Side-chain substitutions in a nanobody against a PPC domain

The target is a PPC domain-containing protein from Halobacteriovorax.

Target sequence: MKYVKEGNLVFVVIDKGEDLFSSLYKVQSELGFLGAQVSGIGALKDIEIGFFHCDEKNYDRTTIESEKELLALNGNFTFNEGKPFYHLHTVLGNEDYTTSGGHLFSATVAVTCEVYLQVHNIRIERKPNTEIGLNLCELC

Starting nanobody, numbered sequentially rather than by an antibody scheme: QLQLVESGGGLVQAGGSMRLSCAASGSISRSYMGWHRQAPGKQRELVAAIYLDYTYYDDSVKGRFTISRDNTKNTVYLQMNSLKVEDTAVYYCARSTPSSVPPDYWGQGTQVTVSS

The predicted pose of the binder on its target:
């Protein structure tokens, strides 16, 4: 994994076989930014995605072992109960040109992954919300 | 359905060392594994986490605690050195994914007591 930075724009290239989340956490740890917008494209494998069910306050999860086109990677970096946290959603392209997607829990880079981070130093914390069953952003 | 069982807690004098273990009933090789602690009257807090080659430490324990794992034994460890009275808490092992909050599996906890 390598990246370049100009001003508040970071461009990250993640190589085949590298883990998506560990790569992004390393970039944040090295650069020390407190927040970011995340967008990206590429190809992923060993993908875990989910759908949050409000009634059960829980995710349905599924694992996709095969390679998929990463058509959209969207999300942000915030702090979750003081911990660094990437909240990422994805759209995946299937071989038959249909799509799947959801909340992204984990993925390995299958070919390459190209990610822009638009970074800032606004610290946003996520706090537990028992009515919803997720940790939600708290803005002052 | 994953089960997590902590062990290795007990009484230790300040300045001492202790190693906690968390045995998992299944594979944790691609899991975001964390050690949390809860002192009396305080909220549970993340102390350390490991995900593949990524590690995280709370500032209060950096340089003193080391998280590690053995994927062949499905076990996560917390090596605690230079222990302080303030480290007294129940320590919990937890499993999540890098983007999952809260953790989806918790152990029952192991007590660590640091005496002066």

All structures and binding outcomes here are computed predictions, not measurements.

Step 1 alters the binder's L52 in CDR2 and P98 in CDR3, whose contacts are unknown because the starting design cannot be placed reliably on the target. Would dropping L52M/P98I from the panel mean missing a better binder?

Prediction: No, binding is expected to decline. The placement stays uncertain, so no contact explains why.

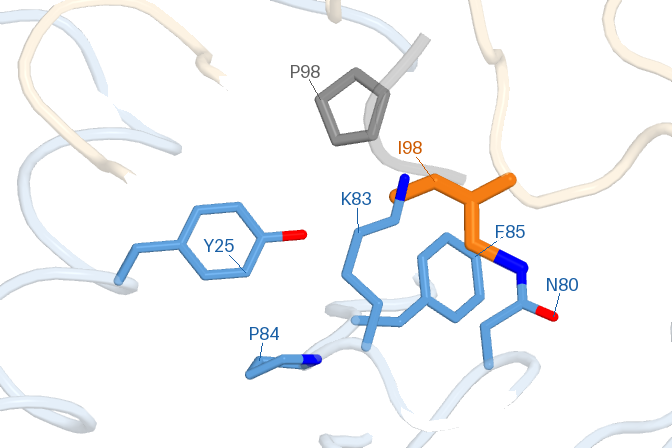
P98I near target Y25, K83 and F85, with the old binder overlaid on the new pose (old side chain gray, new orange, target residues blue). Dashes in these pictures mark polar contacts in a single prediction; the text follows the consensus of the predictions, so the two can differ.

Step 2 changes two CDR3 neighbours, again without known partners. Is P98T/S99K worth synthesizing if we want tighter binding?

Prediction: No, it is predicted to bind worse than the start. There is still no trustworthy complex to interpret.

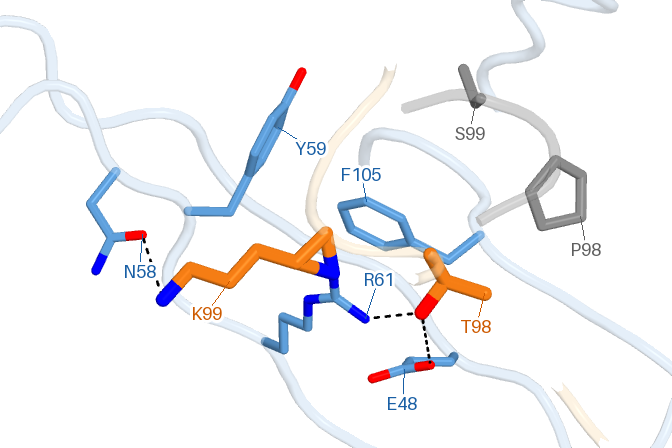
P98T/S99K near target E48, R61 and F105, with the old binder overlaid on the new pose.

Step 3 pairs CDR2's Y54 with S99, both with unknown contacts. Were the binder to carry Y54I/S99D, how would it fare?

Prediction: Likely worse than the start. How it sits on the target remains unresolved.

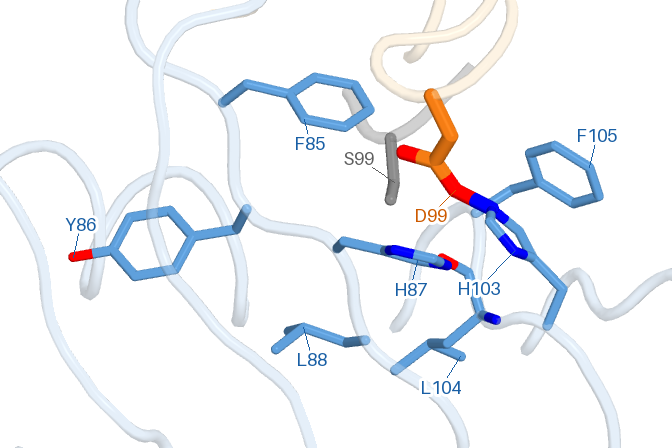
S99D near target Y86, H103 and F105.

Step 4 removes the side chain of binder S99, which has no established partner. Would S99G count as affinity-maturing?

Prediction: Yes, modelled affinity rises greatly, and S99G is carried forward. The complex is now well defined, with the G99 backbone hydrogen-bonding to target H103 and to the backbone of target F105. Glycine's small size and flexibility probably let the loop fit against this strand.

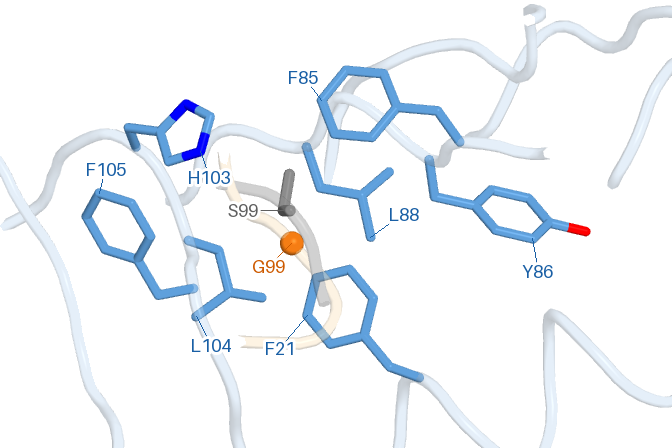
S99G beside target H103, L104 and F105.

Step 5 involves binder R30 in CDR1, which forms a salt bridge with target D19 and a hydrogen bond to T108, and binder V101, which grazes target F85. Would skipping R30K/V101D cost us a better binder?

Prediction: Yes, computed binding improves, and both substitutions stay. K30 has no lasting contact, while D101 hydrogen-bonds to target N80 and the N135 backbone and rests against N135. A polar residue plausibly suits these partners better than valine, though neither substitution is tested alone.

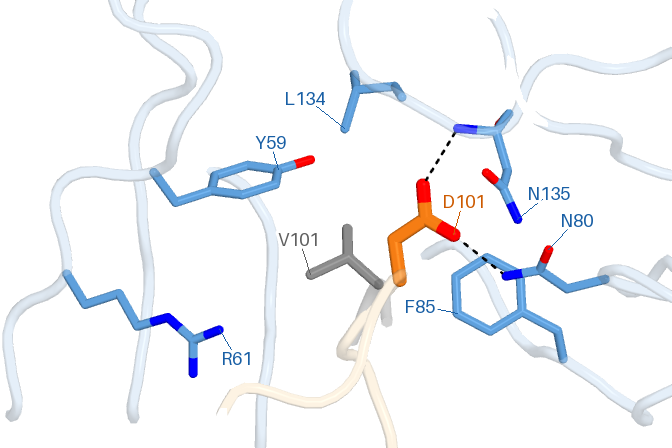
V101D among target N80, F85 and N135.

Step 6 alters binder G99, bonded to target H103 and F105, and binder S100, which leans on that same F105. Is G99S/S100F worth making for tighter binding?

Prediction: No, predicted binding is far weaker. S99 lies against target F21 and F105 and bonds to the Y86 and L104 backbones instead, while F100 only brushes target F85. Losing glycine's strand pairing is a likely cause, but phenylalanine may share the blame.

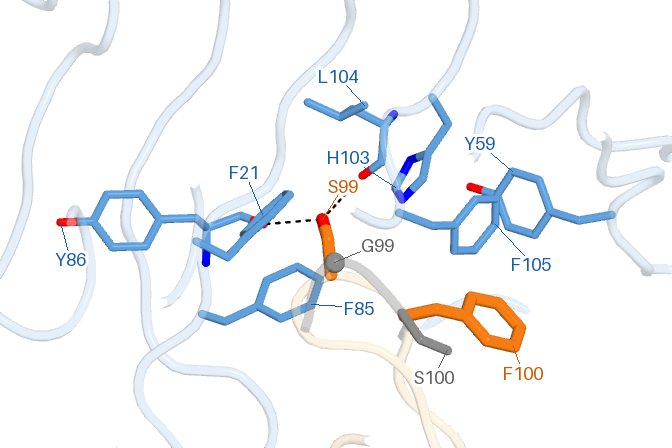
G99S/S100F near target F21, F85, Y86 and F105.

Step 7 changes G99 together with binder Y56, which hydrogen-bonds to the target's G82 backbone and sits against P84. How would Y56R/G99S fare against the best design so far?

Prediction: Likely worse. R56 keeps target P84 and trades G82 for Q28, while S99 keeps the backbone bond with target F105 but loses H103. Binder D101 also loses its bond to target N80. New contacts, including those with target Y25 and K83, apparently do not compensate.

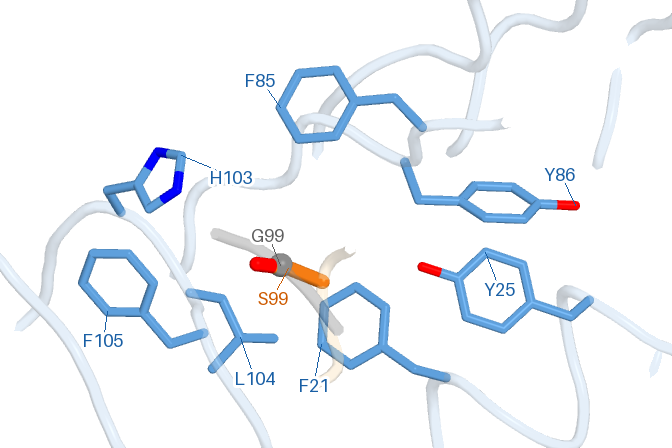
G99S near target Y25, H103 and F105.

Step 8 takes the hydroxyls from binder Y32, which touches target K83, and binder Y54, which touches target Y25. Would Y32F/Y54F mature affinity?

Prediction: No, it sharply erodes modelled affinity. Both rings keep their partners, but binder D53 loses its salt bridge with target K26, and binder R95 approaches the similarly positive target R61. One or both hydroxyls may help hold the binder in position.

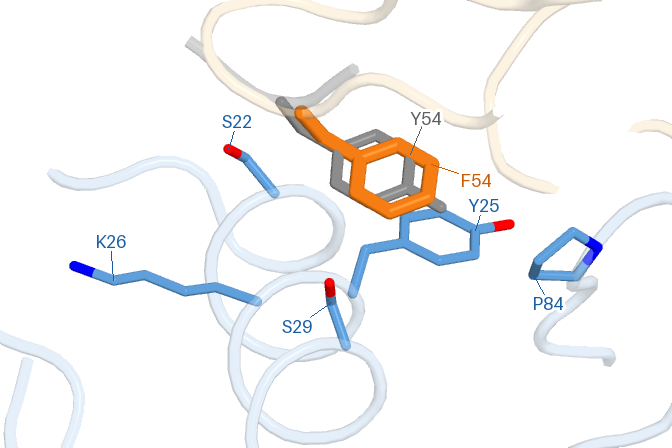
Y54F beside target S22, Y25 and K26.

Step 9 changes only binder Y56, the partner of target G82 and P84. If we leave Y56K off the panel, do we miss a better binder?

Prediction: No, binding is expected to fall steeply. K56 still reaches P84, but the G82 hydrogen bond is gone. A flexible lysine probably covers proline less well than a flat ring does, and its charge may be unwelcome near target K83.

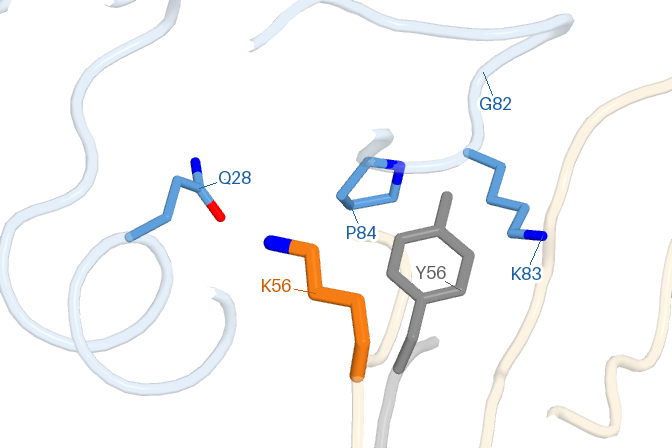
Y56K beside target G82, K83 and P84.

Step 10 alters binder Y51, which hydrogen-bonds to target D19 and lies against D19 and S22, and binder S100, which touches target F105. Does Y51S/S100D merit synthesis as a tighter binder?

Prediction: No, computed binding is far worse, and the binder no longer has a reliable placement. Removing a large ring or putting a charge beside F105 could each be costly, but there are no contacts to settle the matter.

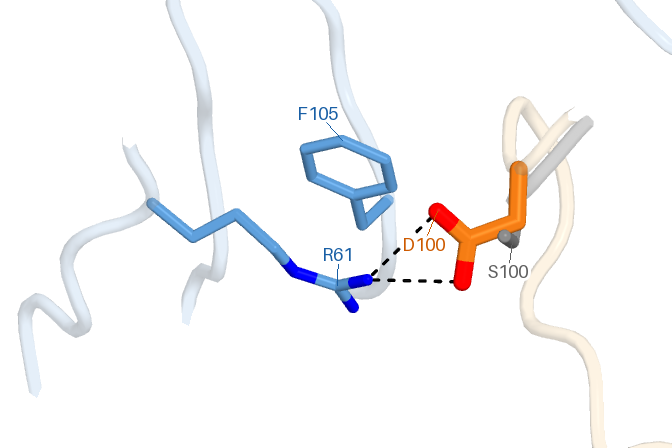
S100D near target R61 and F105.

Step 11 involves binder L52, resting on target D19 and S22, and binder D101, bonded to target N80 and N135. Were the binder to carry L52I/D101Y, how would it compare?

Prediction: Likely better, and it becomes the best design so far. I52 keeps target D19, while Y101 lies across target N80, E81 and K83. The broad ring may make up for the lost hydrogen bonds, or the gain may come from isoleucine.

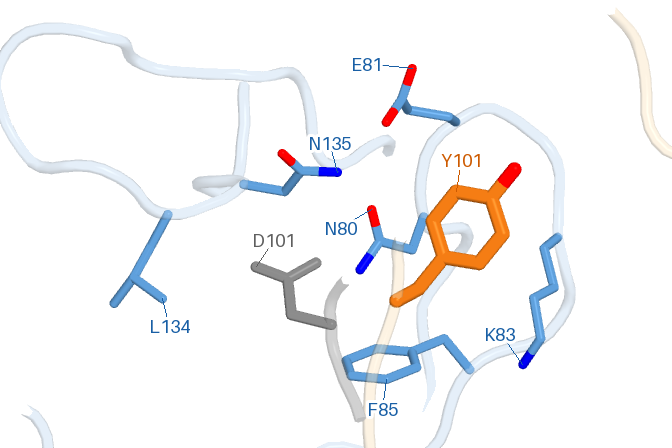
D101Y among target N80, E81, K83 and N135.

Step 12 replaces binder Y32 and Y56, currently against target K83 and P84 respectively. Is Y32Q/Y56E an affinity-maturing change?

Prediction: No, predicted affinity drops a long way. E56 stays on P84, but Q32 finds no stable partner, and binder D53 and Y54 lose packing against target K26. The rings may therefore support the interface beyond their own contacts.

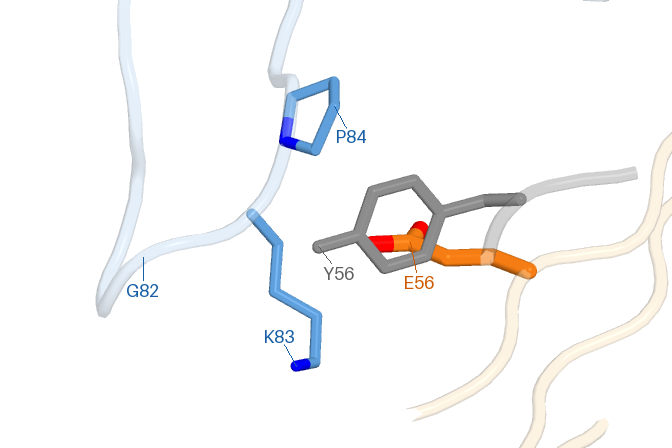
Y56E beside target G82, K83 and P84.

Step 13 replaces the same tyrosines on target K83 and P84, now with a hydrophobic residue at binder position 56. Would discarding Y32Q/Y56I mean losing a better binder?

Prediction: No, modelled binding is much weaker. Q32 again lacks a steady contact, I56 shifts to target K83, and binder D53 loses its salt bridge with target K26. Hydrophobicity at 56 seems insufficient, at least without Y32.

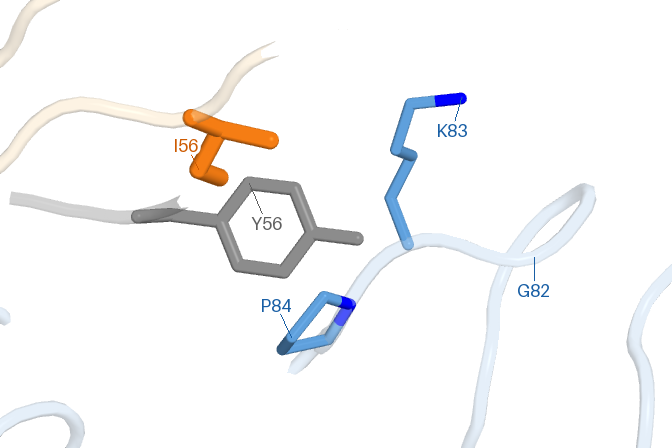
Y56I beside target G82, K83 and P84.

Step 14 changes only binder Y101, which covers target N80, E81 and K83. Is Y101R worth synthesizing for tighter binding?

Prediction: No, it is expected to bind far worse. R101 turns to target F85 and the P84 backbone, and binder Y32 loses target K83. With target K83 and R61 in the area, positive charge probably suits this site less than tyrosine or aspartate does.

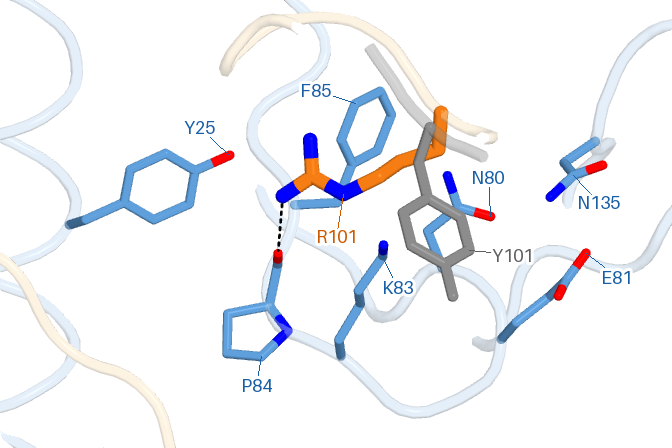
Y101R among target N80, K83, P84 and F85.

Step 15 alters Y101, still on target N80, E81 and K83, and binder P102, which just reaches target N135. How would a binder carrying Y101D/P102A fare?

Prediction: Likely better than the best design so far, and both substitutions are kept. D101 hydrogen-bonds to target N80 and N135, partly through its own backbone, and binder T97 gains a bond to target R61. A102 makes no persistent contact. Removing proline may let the loop settle differently around aspartate, though the pair cannot be separated here.

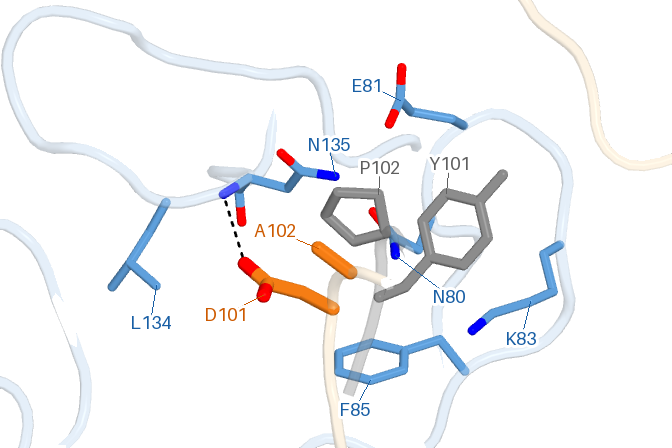
Y101D/P102A near target N80, L134 and N135.

Step 16 shortens binder I52, which touches target D19. Would I52V mature affinity?

Prediction: No, computed affinity stays about flat, so I52 remains. V52 still touches D19, suggesting that the extra carbon adds little.

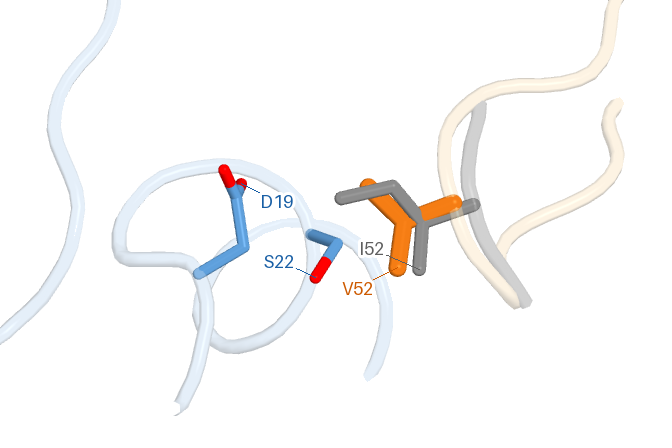
I52V beside target D19 and S22.

The best design overall comes from step 15. It carries R30K/L52I/S99G/V101D/P102A, has a confidently modelled interface, and is predicted to bind far better than the start.

Final sequence: QLQLVESGGGLVQAGGSMRLSCAASGSISKSYMGWHRQAPGKQRELVAAIYIDYTYYDDSVKGRFTISRDNTKNTVYLQMNSLKVEDTAVYYCARSTPGSDAPDYWGQGTQVTVSS

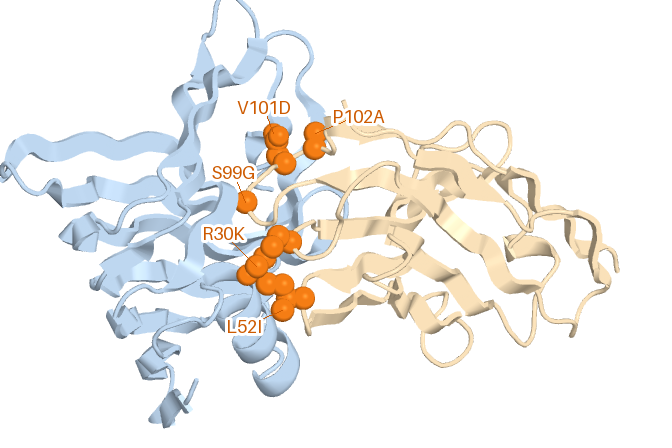
The final complex, with the target pale blue, the binder pale orange and side chains that differ from the start as orange spheres.

So what does this target want? In CDR3, the predictions most clearly favor glycine at 99, bonded to the target's H103 and F105. Binder T97, P98 and S100 gather around that F105. Binder position 101 accepts tyrosine, but the favored combination is aspartate facing target N80 and N135, with alanine at 102.

In the other loops, the predictions favor keeping the tyrosines: Y32 on target K83, Y51 on target D19 and S22, Y54 on the target helix at S22, Y25 and K26, and Y56 on target G82 and P84. Of these, only Y56 is tested alone. Binder D53 supplies a negative charge for target K26, and either isoleucine or valine serves at 52. The predictions argue against serine at 99, lysine at 56, arginine at 101, and combinations that strip these tyrosines of their rings or hydroxyls.